# Reading a minibinder's interface with a bacterial YdhG-like protein

An arginine on a strand of the target, a bacterial YdhG-like domain-containing protein, hydrogen-bonds to three consecutive loop residues of a 75-residue minibinder. Every structure and binding effect here is computed by a predictive model, not measured.

Target sequence: MKIEANSPDEYLENVPEERKEPMVKLRSVIKDNLPLGFEETMSYGMIGYVVPHSIYPDGYHCDTSLPLPFMNLASQKNYIAVYHLGIYANNEMHTWFINEFKKRTGKKPDMGKSCIRLKNIETIPYDLIGNLSSKITPQEWIATYENNVKKK

Starting binder: MITIDELKKELEDYFRSKGYPNFSLERNDFPSDPEDFEDIRRNILIDAKTDEEKLSKAIFYLPVDKDFQFFEKLR

The two are predicted to dock like this:
């Protein structure tokens, strides 16, 4: 389900009522834990967390007018989605996240590539999402991106 | 009634024919609940009218990149 919004605040106004509190909490733990330099915006119709052009002028190789993406937060039809591009790029971080998610919820996370799907809003591990959000600086993400994606 | 294998094949066939010859999905790219498969199929393949709109919907519903090579390189 796509939500029409021009800002993260407007996006949260338009999510289903039962998801407003979980979405606000997720936004807060991401924002509070992201290393300095990432910027919150709207991207791909979702709340986004990017490396702004002021820090990485080259931007996103698929469309250089867009800043380099890092994370997204969205309310989908039947689940909340957290996207984290760094976790897909790093096997140790991926394994760490799976194990920590199981410890907190008793289940493996429903995830593929960069997407973590949170269907049960009653068991969202906010502290884990916050910790995940703290793991990679903008400089580390730029280095990973340039070494692994932006080639000649 | 669509299965994950049928949806995966349909999406792969479509995008491979549209300039993404290495487009590939894994079972983990889909939500675990089969109820969501019909919704995903409808929004990406039926309700979206243009190839660009279908790709935009795929990016919205699935962990894909507009330029599939991005995900291949992060692996």
């Amino acid at each position: 389900m796509k939500i029409e919004a021009n800002s993260p605040d407007e996006y949260l106004e338009n999510v289903p009522e039962e998801r407003k509190e979980p979405m606000v909490k997720l936004r807060s733990v991401i924002k509070d834990n992201l290393p300095l330099g990432f910027e919150e915006t709207m991207s791909y119709g979702m709340i986004g967390y990017v490396v702004p052009h002021s820090i990485y002028p080259d931007g996103y190789h698929c469309d250089t007018s867009l800043p380099l993406p890092f994370m997204n937060l969205a309310s989908q039809k039947n689940y909340i989605a957290v996207y984290h591009l760094g976790i897909y790029a790093n096997n140790e971080m991926h394994t760490w996240f799976i194990n920590e998610f199981k410890k907190r919820t008793g289940k493996k996370p429903d995830m593929g590539k960069s997407c973590i799907r949170l269907k049960n809003i009653e068991t969202i591990p906010y502290d884990l999402i916050g910790n995940l959000s703290s793991k990679i600086t903008p400089q580390e993400w730029i280095a990973t991106y340039e070494n692994n994606v932006k080639k000649k | 009634m669509i299965t994950i294998d049928e949806l995966k094949k349909e999406l792969e066939d479509y995008f491979r024919s549209k300039g993404y010859p290495n487009f590939s999905l894994e079972r983990n790219d889909f939500p675990s609940d089969p109820e969501d498969f019909e919704d995903i199929r409808r929004n990406i393949l039926i309700d979206a009218k243009t190839d660009e709109e279908k790709l935009s919907k795929a990016i919205f519903y699935l962990p894909v990149d507009k330029d599939f090579q991005f995900f291949e390189k992060l692996r």

Each step makes two replacements in the incumbent, the best binder so far, so their individual effects are hard to separate. Residues belong to the binder unless marked as the target's.

## The loops and the C-terminal helix

D67P and F68P alter the loop before the C-terminal helix, where Asp67 rests against target Cys62 and Phe68 has no steady partner. The variant is a poorer predicted binder. The model cannot place it reliably; consecutive prolines may restrict the backbone too much.

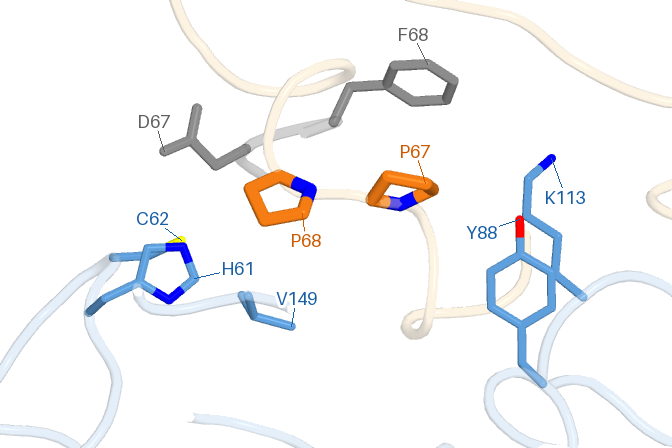
D67P and F68P overlaid on the earlier pose near target His61 and Cys62, with old side chains gray, new ones orange and target residues blue. Each close-up shows one of several predicted models, with close polar atoms joined by dashes; only those that persist from model to model count as bonds in the text.

D29E lengthens an acid salt-bridged to target Lys113, while F70Y adds a hydroxyl to a ring nestled among target His61, Leu85, Trp141, Tyr145 and Val149. Together they are predicted to impair binding. No dependable pose emerges, but burying a hydroxyl in that largely hydrophobic patch could be costly.

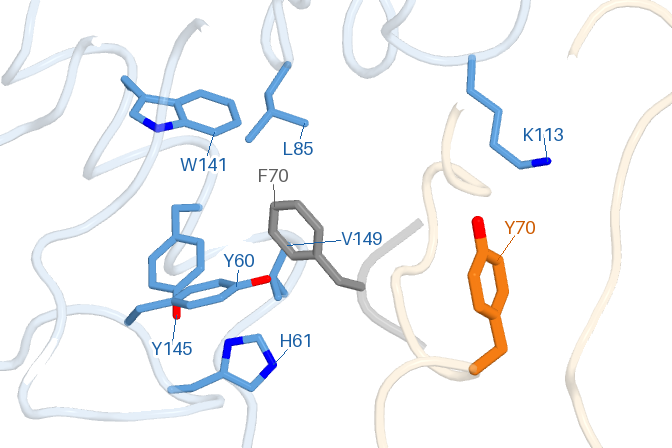
F70Y overlaid near target Leu85, Trp141 and Tyr145.

Next come N28F and L74Y. Asn28 makes backbone hydrogen bonds with target Gly112 and Arg117, and Leu74 touches target Tyr88, Ala89, Trp141 and Val149. By the model, this variant is less likely to bind. Its contacts are uncertain, though either ring might crowd its site.

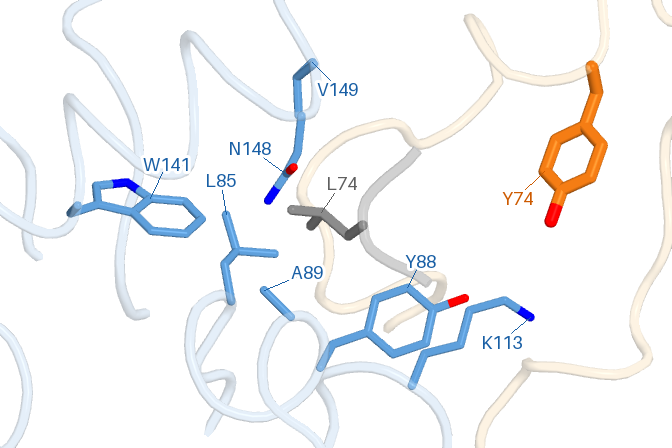
L74Y overlaid near target Tyr88, Ala89 and Trp141.

## The second helix and the target's basic residues

D36N, paired with F70Y in the hydrophobic patch, neutralizes an aspartate that hydrogen-bonds to target Asn78, touches target Tyr79 and pairs with target Lys119. This step is predicted to destabilize the complex greatly. No clear pose remains. Since F70Y fares less badly beside D29E, losing this salt bridge plausibly adds to the damage.

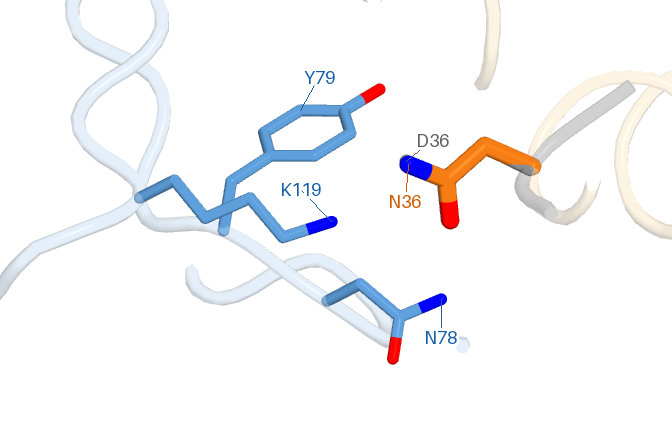
D36N overlaid near target Asn78, Tyr79 and Lys119.

S24E changes a serine that grazes target Lys113, and R42F removes a positive charge close to target Lys77. The result is a far poorer predicted binder, with no settled placement. The starting contacts do not explain this, since both charge changes look favorable.

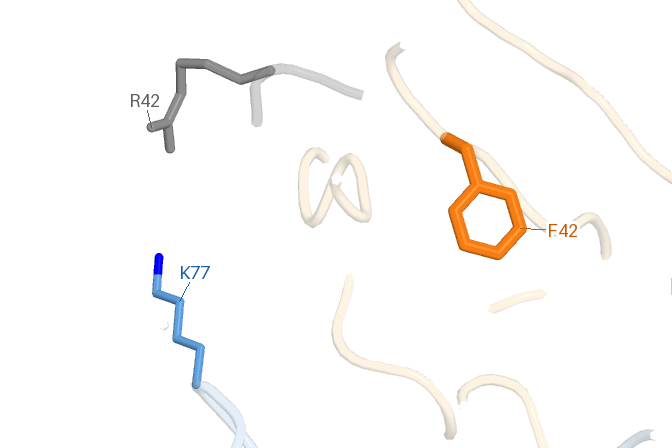
R42F overlaid near target Lys77.

N28L and D29Q change neighbors that both make backbone hydrogen bonds with target Arg117. The pair is predicted to impair binding. The new arrangement is unresolved, but glutamine cannot keep Asp29's salt bridge to target Lys113, and leucine may suit the loop's shape less well.

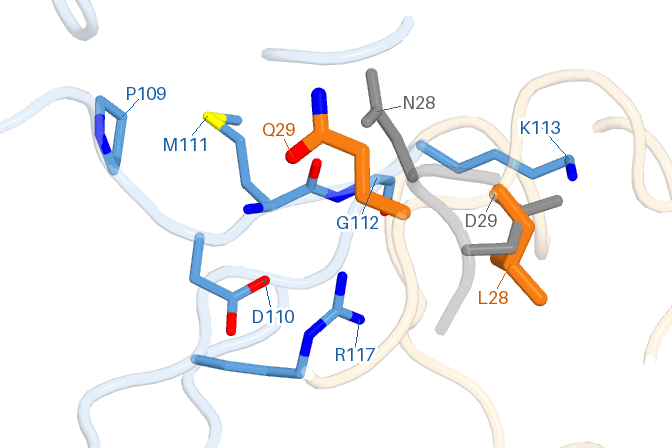
N28L and D29Q overlaid near target Gly112, Lys113 and Arg117.

## The central helix and its flanking contacts

R42E reverses the charge beside target Lys77. With it, F60I replaces a ring lying against target Met1, Lys2, Met46 and Gln76, at a position making backbone hydrogen bonds with target Gln76 and Tyr83. The model finds binding much less likely and offers no trustworthy pose. Isoleucine branches close to the backbone and might disturb those bonds.

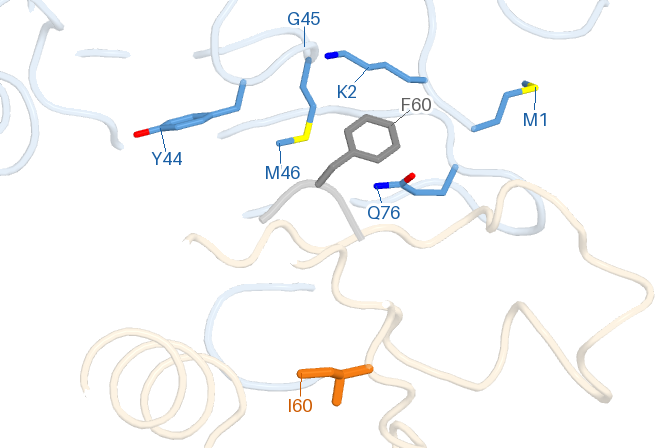
F60I overlaid near target Met1, Met46 and Gln76.

D36L and D65N remove two acids, one paired with target Lys119, the other hydrogen-bonded to target Tyr60. This makes a much poorer predicted binder. Its geometry is doubtful, but as with D36N, the lost salt bridge is a reasonable suspect.

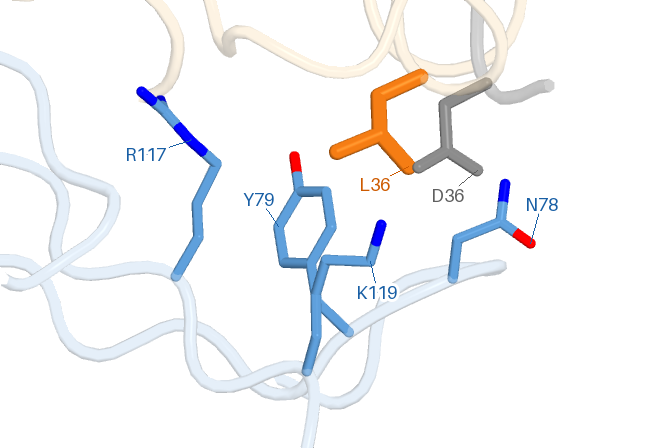
D36L with target Asn78, Tyr79 and Lys119.

P31Q replaces a proline seated against target Tyr79 and Arg117, and R75I an arginine that touches and hydrogen-bonds to target Tyr88. The replacements are predicted to destabilize the complex. Without a firm pose, the possible causes include a looser loop and isoleucine's lack of a side-chain hydrogen-bond donor.

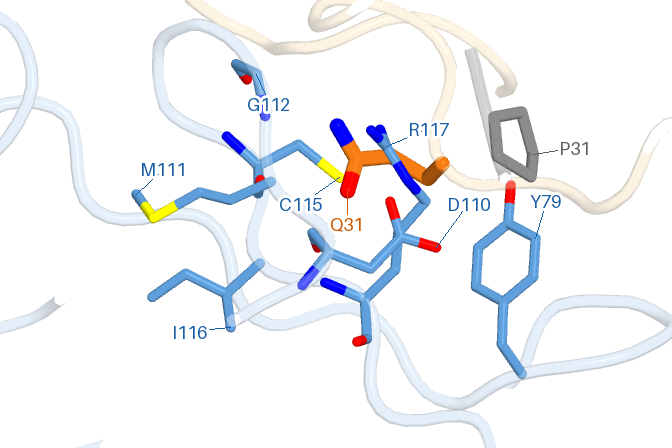
P31Q overlaid near target Tyr79 and Arg117.

D65S shortens the partner of target Tyr60, while F71I replaces a ring contacting target Leu85, Tyr88 and Lys113. Binding becomes less likely, by the model. The placement is unreliable, though isoleucine may cover this surface less fully than a flat ring.

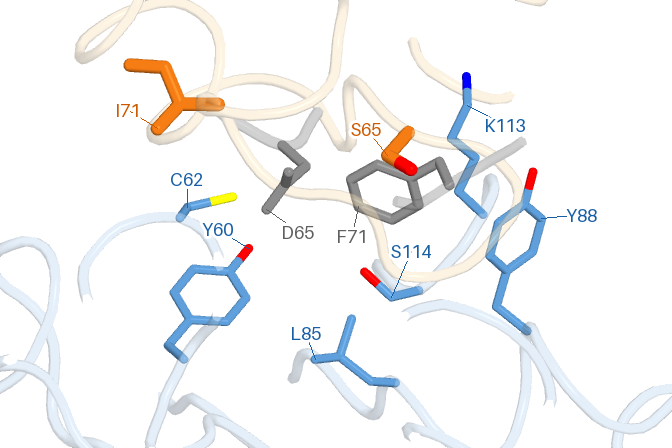
D65S and F71I overlaid near target Tyr60, Leu85 and Tyr88.

D29Q again neutralizes the partner of target Lys113, now alongside K73F, at a lysine lying against target Asn148 and Val149. This too is a poorer predicted binder, and its contacts cannot be read with confidence. Both D29Q variants give up the same salt bridge, which may contribute.

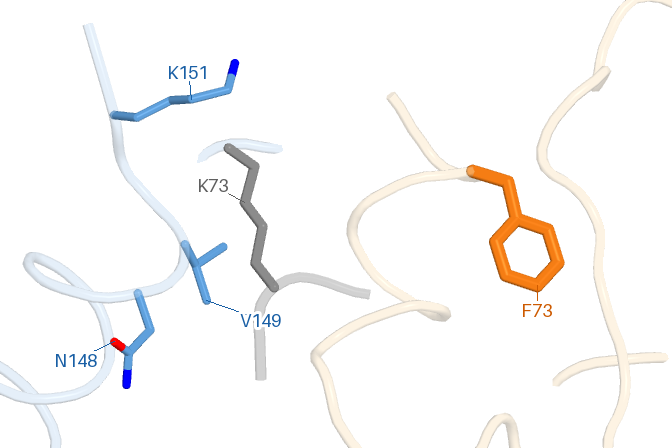
K73F overlaid near target Asn148 and Val149.

## Around the target's Arg117, Cys62 and Gln76

The starting design, still the incumbent, now receives N28S and K66R. Asn28 bonds with target Gly112 and Arg117, whereas Lys66 only brushes target Cys62. The variant is a far better predicted binder, and both replacements carry forward.

Ser28 keeps the backbone bond with target Arg117 but loses the one with target Gly112. Arg66 settles against target Cys62, and neighboring Asp67 now touches and hydrogen-bonds to target His61. Arginine's longer reach and broad, flat end may steady this loop, although the serine could contribute too.

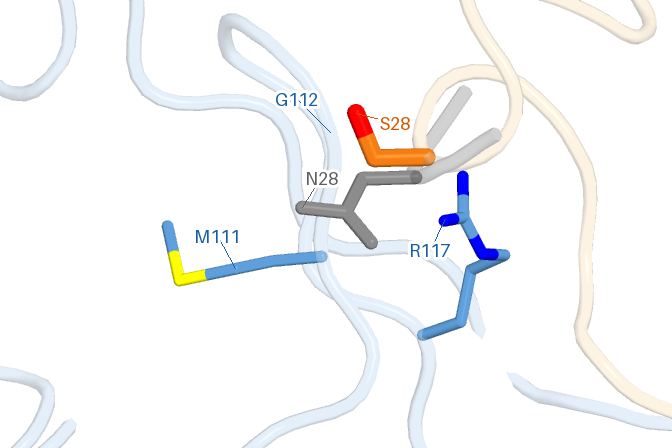
N28S with target Met111, Gly112 and Arg117.

S28N restores asparagine beside target Arg117, and F60R replaces the ring against target Met1, Lys2, Met46 and Gln76. This step is predicted to improve binding greatly, giving a new incumbent with Asn28, Arg60 and Arg66.

Asn28 makes the same contact as the serine. Arg60 retains the packing against target Met46 and the backbone bonds with target Gln76 and Tyr83. It adds hydrogen bonds to the backbones of target Gly45 and Ser75, and another to target Gln76. Among the shifts elsewhere, Leu62 gains a backbone bond with target Tyr83, while Tyr61 loses its bond to target Met1.

The arginine is the likelier cause, though it is not tested alone. Its unbranched stem can pack while its tip donates hydrogen bonds, which neither a phenylalanine nor an isoleucine side chain can do.

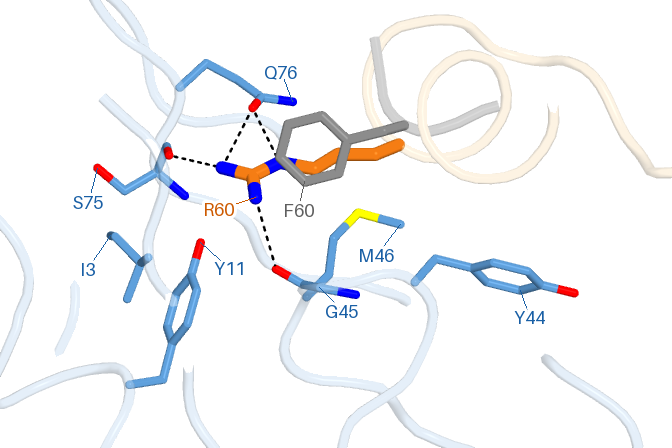
F60R with target Gly45, Met46, Ser75 and Gln76.

## The acidic contacts and the hydrophobic patch

D36E lengthens the acid paired with target Lys119, and F71H changes the ring now touching target Leu85, Tyr88, Lys113 and Ser114. Against the new incumbent, the pair is predicted to destabilize the complex severely. No convincing pose results. Glutamate may overshoot its partners, and histidine may be too small or polar here.

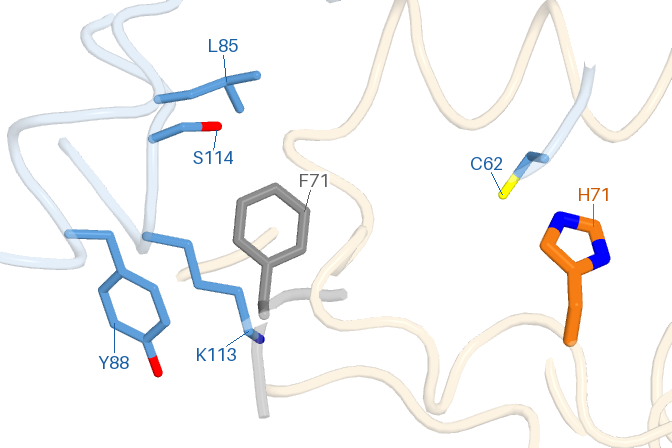
F71H overlaid near target Leu85, Tyr88 and Lys113.

D29W replaces the salt-bridge partner of target Lys113, and D39Q an acid resting against target Lys77. The model rates this variant far less likely to bind and leaves its position uncertain. Removing two negative charges near lysines probably weakens the attraction, and tryptophan may crowd the loop.

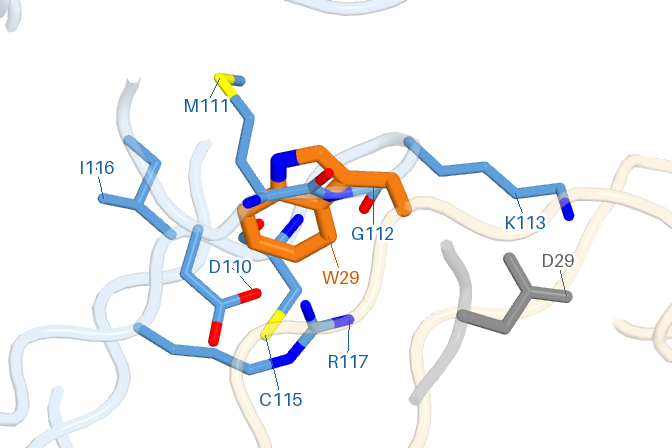
D29W overlaid near target Gly112, Lys113 and Arg117.

F70L shrinks the ring in the patch around target Trp141, while K73E reverses the charge of a lysine touching target Val149 and Lys152. They are predicted to impair binding, so the incumbent stays. Leu70 merely skims target Tyr60 and Cys62, and Glu73 has no stable partner, suggesting that this part of the helix loses its seat on the patch.

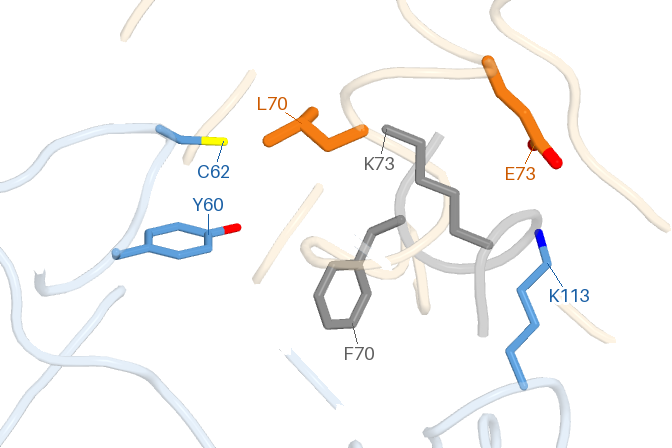
F70L and K73E near target Tyr60, Cys62 and Lys113, with the old binder laid onto the new pose.

## The whole interface

The best design differs from the start only by F60R and K66R, and is a far better predicted binder with a confidently modelled interface.

Its sequence: MITIDELKKELEDYFRSKGYPNFSLERNDFPSDPEDFEDIRRNILIDAKTDEEKLSKAIRYLPVDRDFQFFEKLR

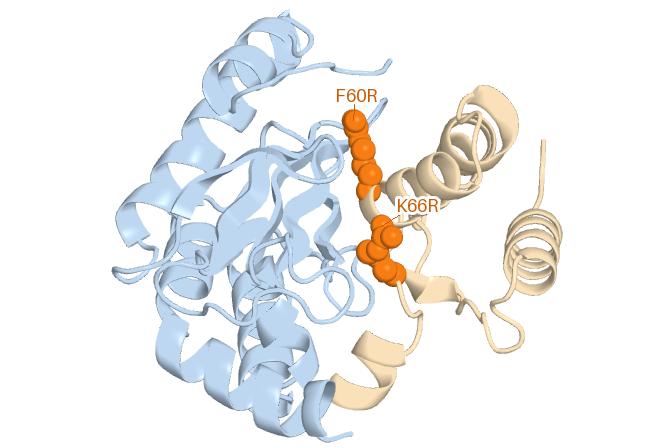
The final complex, with the target pale blue, the binder pale orange and the F60R and K66R side chains as orange spheres.

The predictions favor arginine at binder position 60, bonding to target Gly45, Ser75 and Gln76, and at position 66, against target Tyr60 and Cys62. They favor short acids at 29 and 36, facing target Lys113 and Lys119, and a small polar residue at 28 with Pro31 in the loop along target Arg117. On the C-terminal helix, they favor Phe70, Phe71 and Leu74 covering the hydrophobic surface around target Leu85, Tyr88 and Trp141.

With the caution that every replacement is tested in a pair, the predictions argue against neutralizing or lengthening those acids, bulky hydrophobic residues at 28, isoleucine at 60, prolines at 67 and 68, and smaller or more polar substitutes for Phe70 and Phe71.